# Side-chain changes in a minibinder against a Flavobacteriaceae nucleoside 2-deoxyribosyltransferase

The binder covered a mostly helical surface of nucleoside 2-deoxyribosyltransferase from Flavobacteriaceae, where a hydrophobic patch is bordered by serines and charged side chains. All structures and binding outcomes described here came from computation, not experiment.

Target sequence: MKAYISVDTETRKLLGKEIIALGMAMSSANVEHFIFVDKYAMEAGQEAEFMQKAMKEIDTSNFIIVEATKVNVTSCVELGYAKAKRKPIVYLQKAEAETNEVLFALSNFHILYSSPKDLFDQLSEFLKNVLPQN

Starting binder, 76 residues: MTRYERELKRRFRRLFRRSMKRYRRMKKKHGPKDEKTRKLLVLIQKMQKFFNRENFEGLEVAVEILEDFLEKLDAQ

In silico complex, binder last:
Amino acid sequence: MKAYISVDTETRKLLGKEIIALGMAMSSANVEHFIFVDKYAMEAGQEAEFMQKAMKEIDTSNFIIVEATKVNVTSCVELGYAKAKRKPIVYLQKAEAETNEVLFALSNFHILYSSPKDLFDQLSEFLKNVLPQN
Amino acid sequence: MTRYERELKRRFRRLFRRSMKRYRRMKKKHGPKDEKTRKLLVLIQKMQKFFNRENFEGLEVAVEILEDFLEKLDAQ
């Protein structure tokens, strides 16, 4: 079981504790997760190559998790691709943030969290109850 | 090393002893493949990794999560 984590470099830095909590939930549920910006050095002029690699990783993932507290163009492209590939999409945001209506509408599941611990709890419950249907 | 970091390391050492003791007890009673027993070990290992790397942001999050997890186990 593998998830693609849709998050850009800026959001990855701003939400460090939240991404740590996400990773702990995934590991404790024995679900592999992929964060593109943790694996590749992002260089100017390589955007098309990186988008092709991201799409390839989405192709091999069972579902997508988007951190949507802060909207970014890359996540919009990734969710559009994931939707076309019929991958389930989990929408994450801080509860106090404004909801991105487009990404929310594209997503199959939604988690609004109030803290890193709350994110861990809600995502752990989701992974336990929703995905074991295989 | 800051006062915050020293206190977090101290908190880690106490929690590590407590959680490992609980893990050994659960492993003996339910076996190593028990879902909650395996989950507890994974959380301990993640916390230890943050400690060993001196990743204090990660350590703080992991300590908080593991403390809450143990409290939930104790409430059963």

Target residues I20, A21, M24 and F120 formed the patch, with S27, S28, K17, K117 and D121 around it. The binder met this surface with its second and third helices. Each variant was made from the template, meaning the best design so far, and compared with it. Below, residues belong to the binder unless marked as the target's.

## R38->Q/F50->M/E57->N/I65->V

In helix 2 of the starting design, R38 hydrogen-bonded to the backbone of target S28, and F50 rested on target I20. In helix 3, E57 lay against target G16, K17 and I20, and I65 against target A21, M24 and F120. The variant was predicted to bind far worse. It could not be placed reliably on the target. Shrinking I65 and removing the ring of F50 may have loosened the hydrophobic contact, although neither change was tested alone.

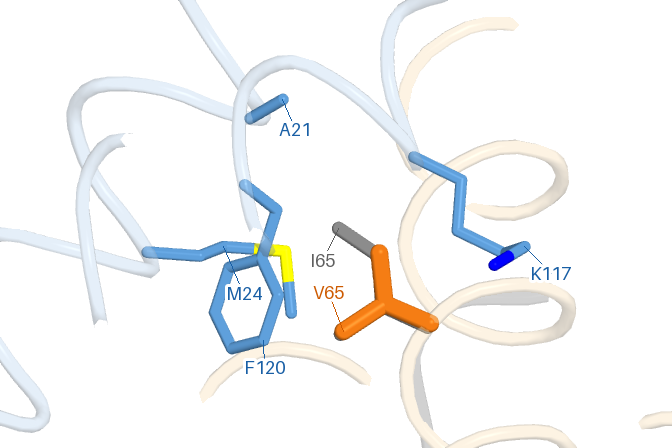
I65->V, with the old side chain in gray, the new one in orange, and target A21, M24, K117 and F120 in blue. In every panel, a dashed line is a polar contact in that particular model; the discussion ignores those that don't recur across predictions.

## F50->A/E57->G/I65->M/D68->E

Three of the same positions changed along with D68, which formed a salt bridge from helix 3 to target K117 while lying near the like charge of target D121. Predicted affinity decreased sharply. The binder adopted a different pose, in which none of the new residues kept a steady contact. Alanine and glycine offer little packing surface, and glycine also tends to weaken helices, which could have contributed to the shift.

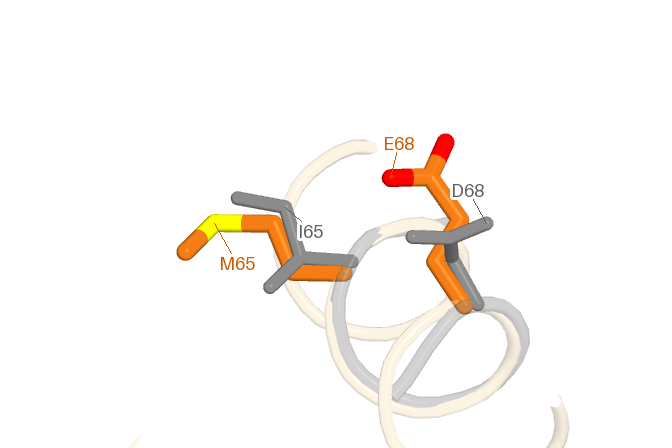
I65->M/D68->E, with the template laid onto the variant's pose.

## L43->F/K46->H/V61->A/I65->L

On helix 2, L43 touched target F120 and K46 hydrogen-bonded to target S27. On helix 3, V61 sat against target K17, I20 and A21, one turn from I65. Together these changes were expected to hurt greatly, and no dependable binding mode emerged. Alanine may have left a gap over the patch, while histidine may have lacked the reach of lysine.

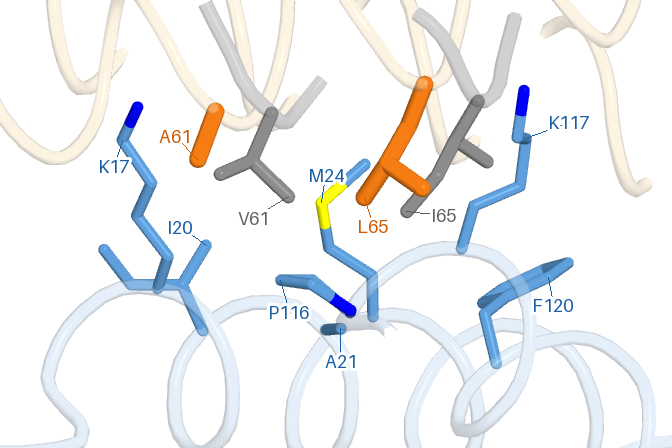
I65->L/V61->A beside target K17, I20, A21, M24 and F120.

## R11->K/K39->I/N55->R

K39 in helix 2 leaned on target S28, whereas R11 in helix 1 and N55 in the loop before helix 3 had no steady target contact. Predicted affinity was essentially unchanged, and the template was kept. I39 only grazed target S28, and V42 lost its contact with that serine. This edge of the interface apparently did not need the lysine's charge.

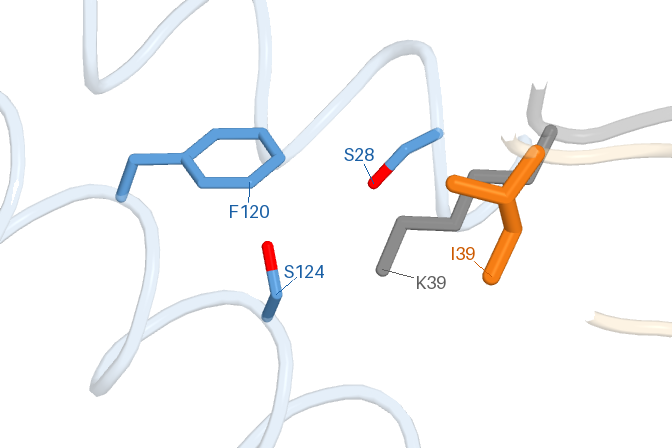
K39->I beside target S28, F120 and S124.

## K39->Y/F50->K/V61->F/E64->R

K39 contacted target S28, F50 and V61 shared target I20, and E64 in helix 3 brushed target K117. The variant was expected to be a much weaker binder. Its position on the target was uncertain. Plausible causes included a charge placed on the hydrophobic patch, a ring too bulky for the space of V61, and repulsion between R64 and target K117.

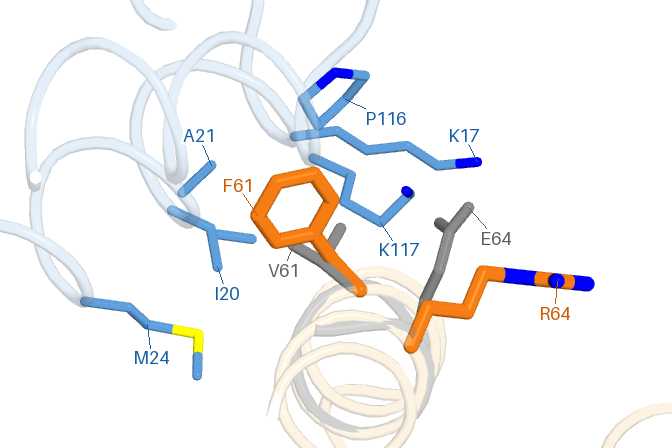
V61->F/E64->R, laid onto the template's pose, with target K17, I20, A21, M24, P116 and K117.

## R38->F/K39->D/F50->H/K72->Y

R38 and K39 both engaged target S28, F50 covered target I20, and K72, late in helix 3, formed a salt bridge with target D121. The changes were predicted to destabilize the complex severely, leaving no well-defined pose. Phenylalanine cannot donate arginine's side-chain hydrogen bond, tyrosine cannot replace an ion pair, and histidine is more polar than phenylalanine, so several losses may have added up.

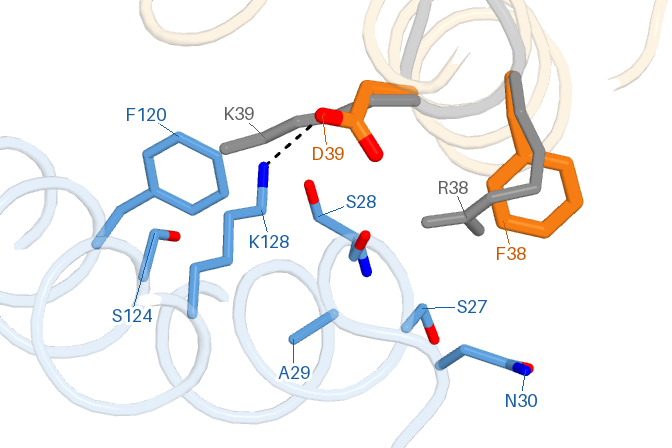
K39->D/R38->F beside target S27, S28, A29, N30 and F120.

## F50->H/E60->P/V61->L/D68->E

E60 and D68 tied helix 3 to target K17 and K117, respectively, through salt bridges, while F50 and V61 lay on the patch. Binding was predicted to be far worse. No reliable arrangement of the two chains was found. Proline probably disturbed the helix as well as removing a salt bridge, though the other changes could share the blame.

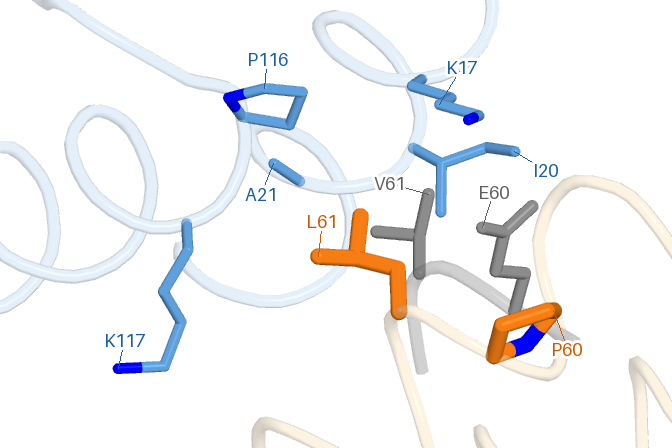
V61->L/E60->P beside target K17, I20, A21, P116 and K117.

## Y4->F/L43->F/M47->A/E67->A

L43 touched target F120, while Y4, M47 and E67, one in each helix, had no lasting contact with the target. This variant was predicted to bind better and became the template. F43 reached target S28 as well as F120. Elsewhere, V42, E57 and I65 lost contact with target S28, I20 and A21, respectively, and K72 came near the like charge of target K117.

The larger ring may have filled the edge of the patch more fully, but its effect was not isolated. L43->F had also appeared in a much poorer variant, where the accompanying changes at 46, 61 and 65 now seemed the likelier problem.

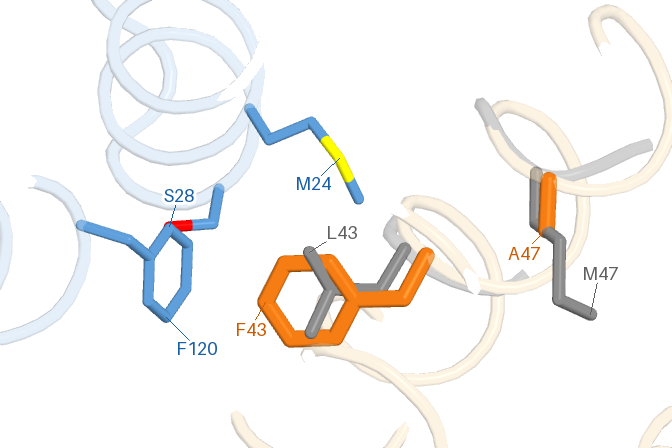
L43->F/M47->A beside target M24, S28 and F120.

## E64->Y/I65->Y/D68->W

In the new template, all three residues touched target K117, with D68 forming the salt bridge and I65 also covering target M24 and F120. Predicted affinity fell steeply, and the binder had no trustworthy placement. Three large rings probably crowded this face of helix 3, which also lost two negative charges beside the target lysine.

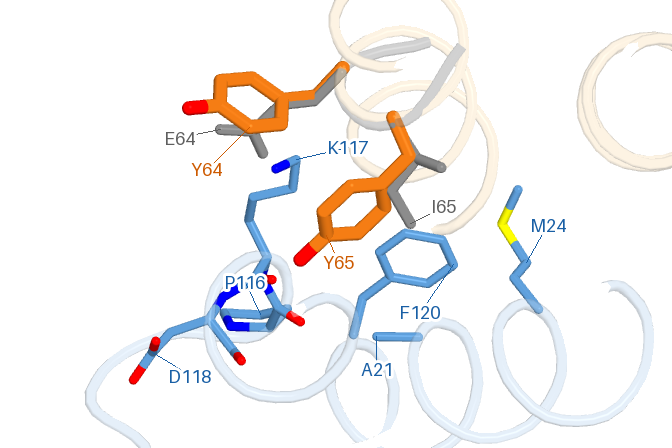
I65->Y/E64->Y, laid onto the template's pose, with target A21, M24, P116, K117, D118 and F120.

## K46->R/E60->Y/E64->F/I65->V

K46 lay on target M24 and hydrogen-bonded to target S27. E60 and E64 met target K17 and K117, respectively, and I65 occupied the patch. The combination was expected to hurt badly. No convincing complex was obtained, perhaps because aromatic residues complemented the target lysines less well than acids did, and valine filled less space than isoleucine.

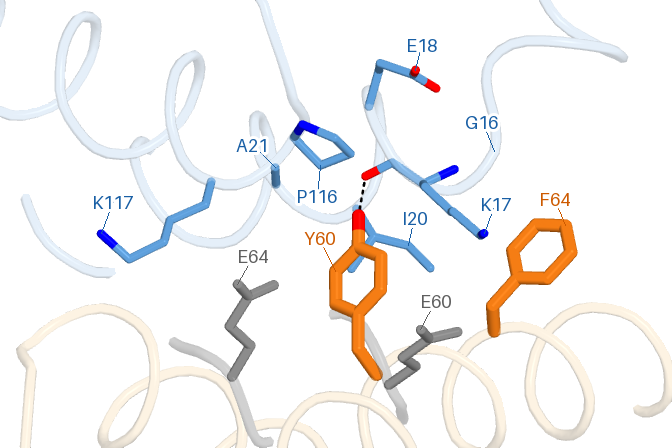
E60->Y/E64->F beside target K17, I20, A21, P116 and K117.

## K9->S/R22->K/Q48->R

K9 and R22 in helix 1 and Q48 in helix 2 had no steady contact with the target. Predicted affinity increased, and all three changes were carried forward. The new residues did not engage the target either, and K39 eased away from target S28. The contacts did not explain the gain.

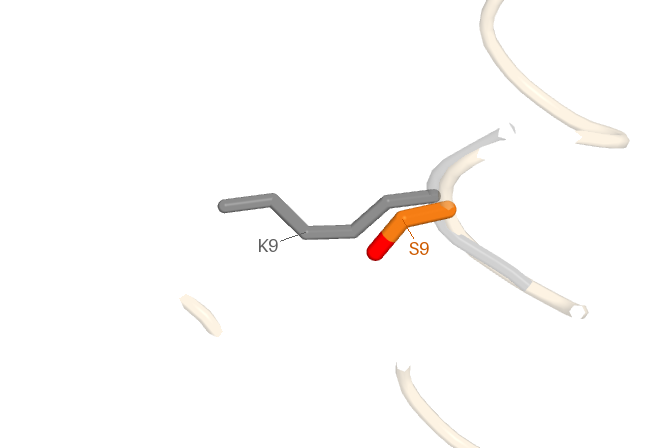
K9->S, with no target residue near enough to be drawn.

## K21->R/N55->R/G58->A

G58, early in helix 3, just reached target I20, while K21 in helix 1 and N55 in the loop made no regular contact. The variant was predicted to bind about as well as the template and was not adopted. A58 settled against target I20, R55 skimmed the same residue, and F43 gained target M24, but E57 lost target G16. Any benefit of the added methyl group was apparently small or offset.

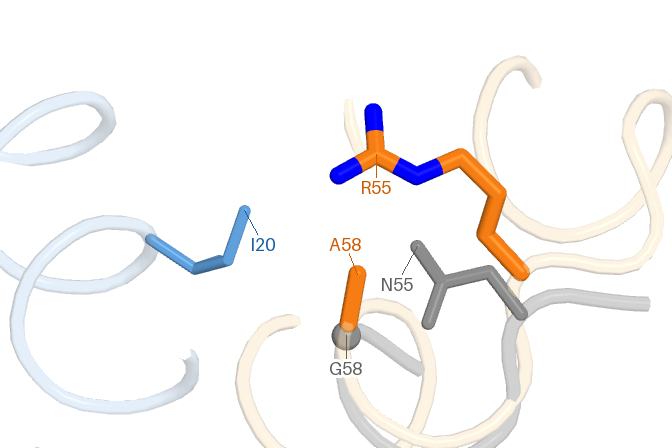
G58->A/N55->R beside target I20.

## K39->V/F43->Y/E57->K/G58->A

K39 and G58 made glancing contacts with target S28 and I20, respectively. F43 lay against target S28 and F120, and E57 against target G16 and K17. The variant was expected to be a weaker binder.

V39 and A58 nevertheless firmed up the glancing contacts, and Y43 added target M24 and a hydrogen bond to target S28. K57 retained only target K17. Repulsion between those two lysines, or the cost of burying the tyrosine hydroxyl, may have outweighed the added packing.

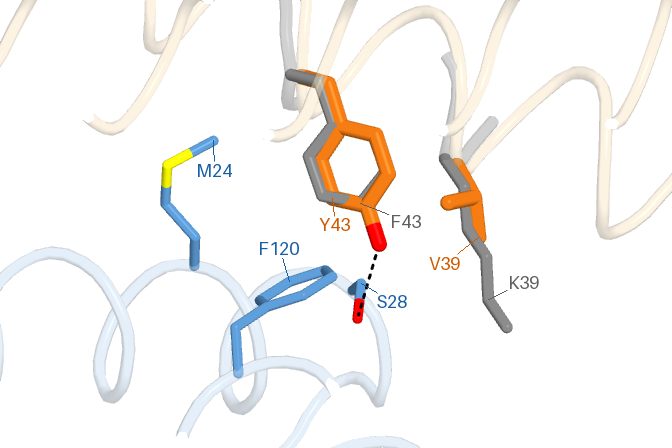
F43->Y/K39->V beside target M24, S28 and F120.

## K46->T/E60->W/D68->E

In this template K46 only brushed target M24 and S27, while E60 and D68 held their salt bridges to target K17 and K117. The changes were predicted to destabilize the complex greatly, and its geometry was left unresolved. Tryptophan could not preserve the first bridge, and the extra methylene of glutamate may have misaligned the second despite conserving the charge.

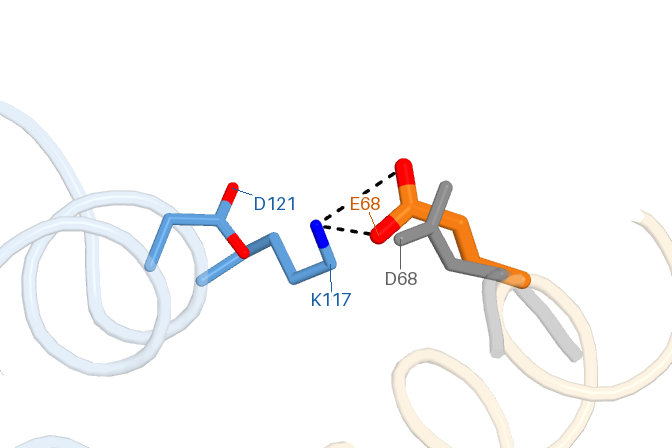
D68->E beside target K117 and D121.

## K39->I/N55->R/E57->A/G58->A

E57 rested on target G16 and K17, K39 and G58 lightly touched target S28 and I20, respectively, and N55 had no steady partner. The variant was expected to be a stronger binder and became the template. I39, A57 and A58 fitted against target S28, K17 and I20, respectively, and R55 grazed target I20. F43 gained target M24, V61 gained target P116 and I65 regained target A21, while V42 lost target S27.

The changes other than E57->A had all appeared in variants with no clear effect, which pointed to A57 or to the combination. Two small, helix-favoring alanines may have let helix 3 sit more snugly on the patch.

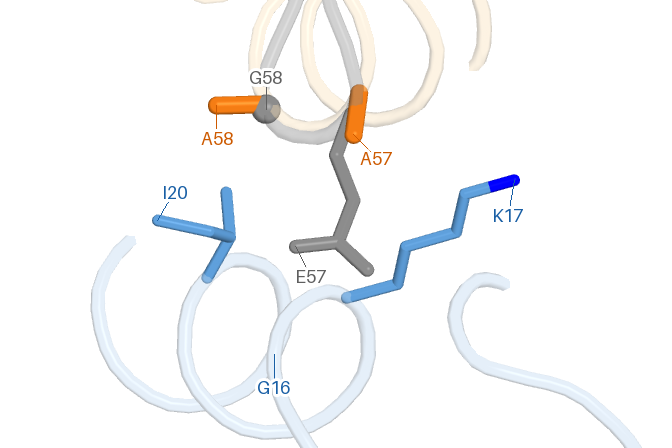
E57->A/G58->A beside target G16, K17 and I20.

## F43->H/I65->F/D68->S

F43 now spanned target M24, S28 and F120, I65 covered target A21, M24 and F120, and D68 paired with target K117. A large decrease in predicted affinity followed, with no credible pose. Histidine may have been too polar for the patch and phenylalanine too large for position 65, while serine could not form the salt bridge.

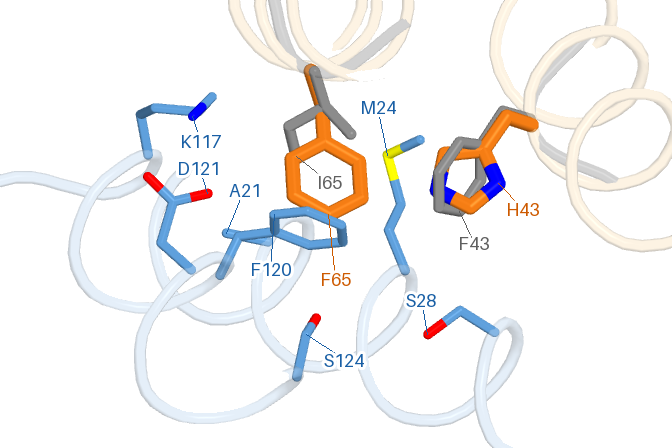
I65->F/F43->H, laid onto the template's pose, with target A21, M24, S28, K117 and F120.

## The accumulated changes and what the predictions favored

The best design was the K39->I/N55->R/E57->A/G58->A variant, which also carried Y4->F/L43->F/M47->A/E67->A and K9->S/R22->K/Q48->R. It was predicted to bind far better than the starting design, and its interface was modelled with confidence.

Final sequence: MTRFERELSRRFRRLFRRSMKKYRRMKKKHGPKDEKTRILLVFIQKARKFFNRERFAALEVAVEILADFLEKLDAQ

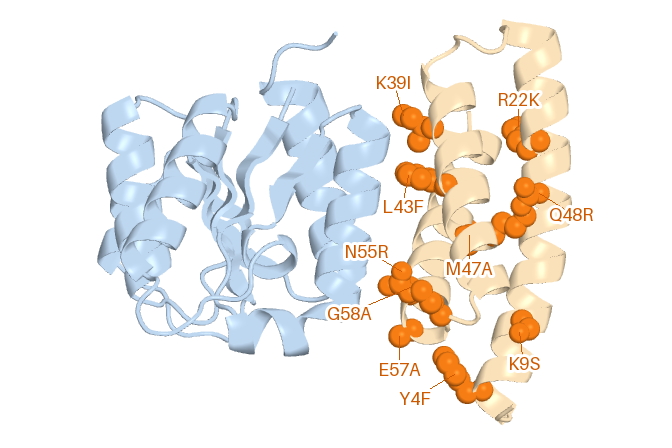
The final complex, with the target in pale blue, the binder in pale orange, and side chains that differ from the start as orange spheres.

The predictions favored a closely fitted hydrophobic center. Medium-sized, branched V61 and I65 together covered target I20, A21, M24 and F120, flanked by aromatic F43 on target M24 and F120 and aromatic F50 on target I20. The best design paired these with small side chains at 57 and 58 and isoleucine at 39. Around the center, acidic E60 and D68 formed salt bridges with target K17 and K117, and E64 also lay against target K117. Long hydrogen-bond donors served the polar edge, with K46 reaching target S27, and R38 reaching target N30 and the backbone of target S27 and S28.

Every variant that altered F50, V61, I65, K46, E60, E64 or D68 was predicted to bind far worse, although changes always came in groups and no single residue was shown to be essential. The predictions thus argued against resizing 61 or 65, putting polar residues on the patch, replacing the acids of helix 3 at 60, 64 and 68 with rings or proline, and placing positive charge at 57 or 64 beside the target lysines. They favored preserving the center and its two flanking salt bridges while refining the packing at the edges.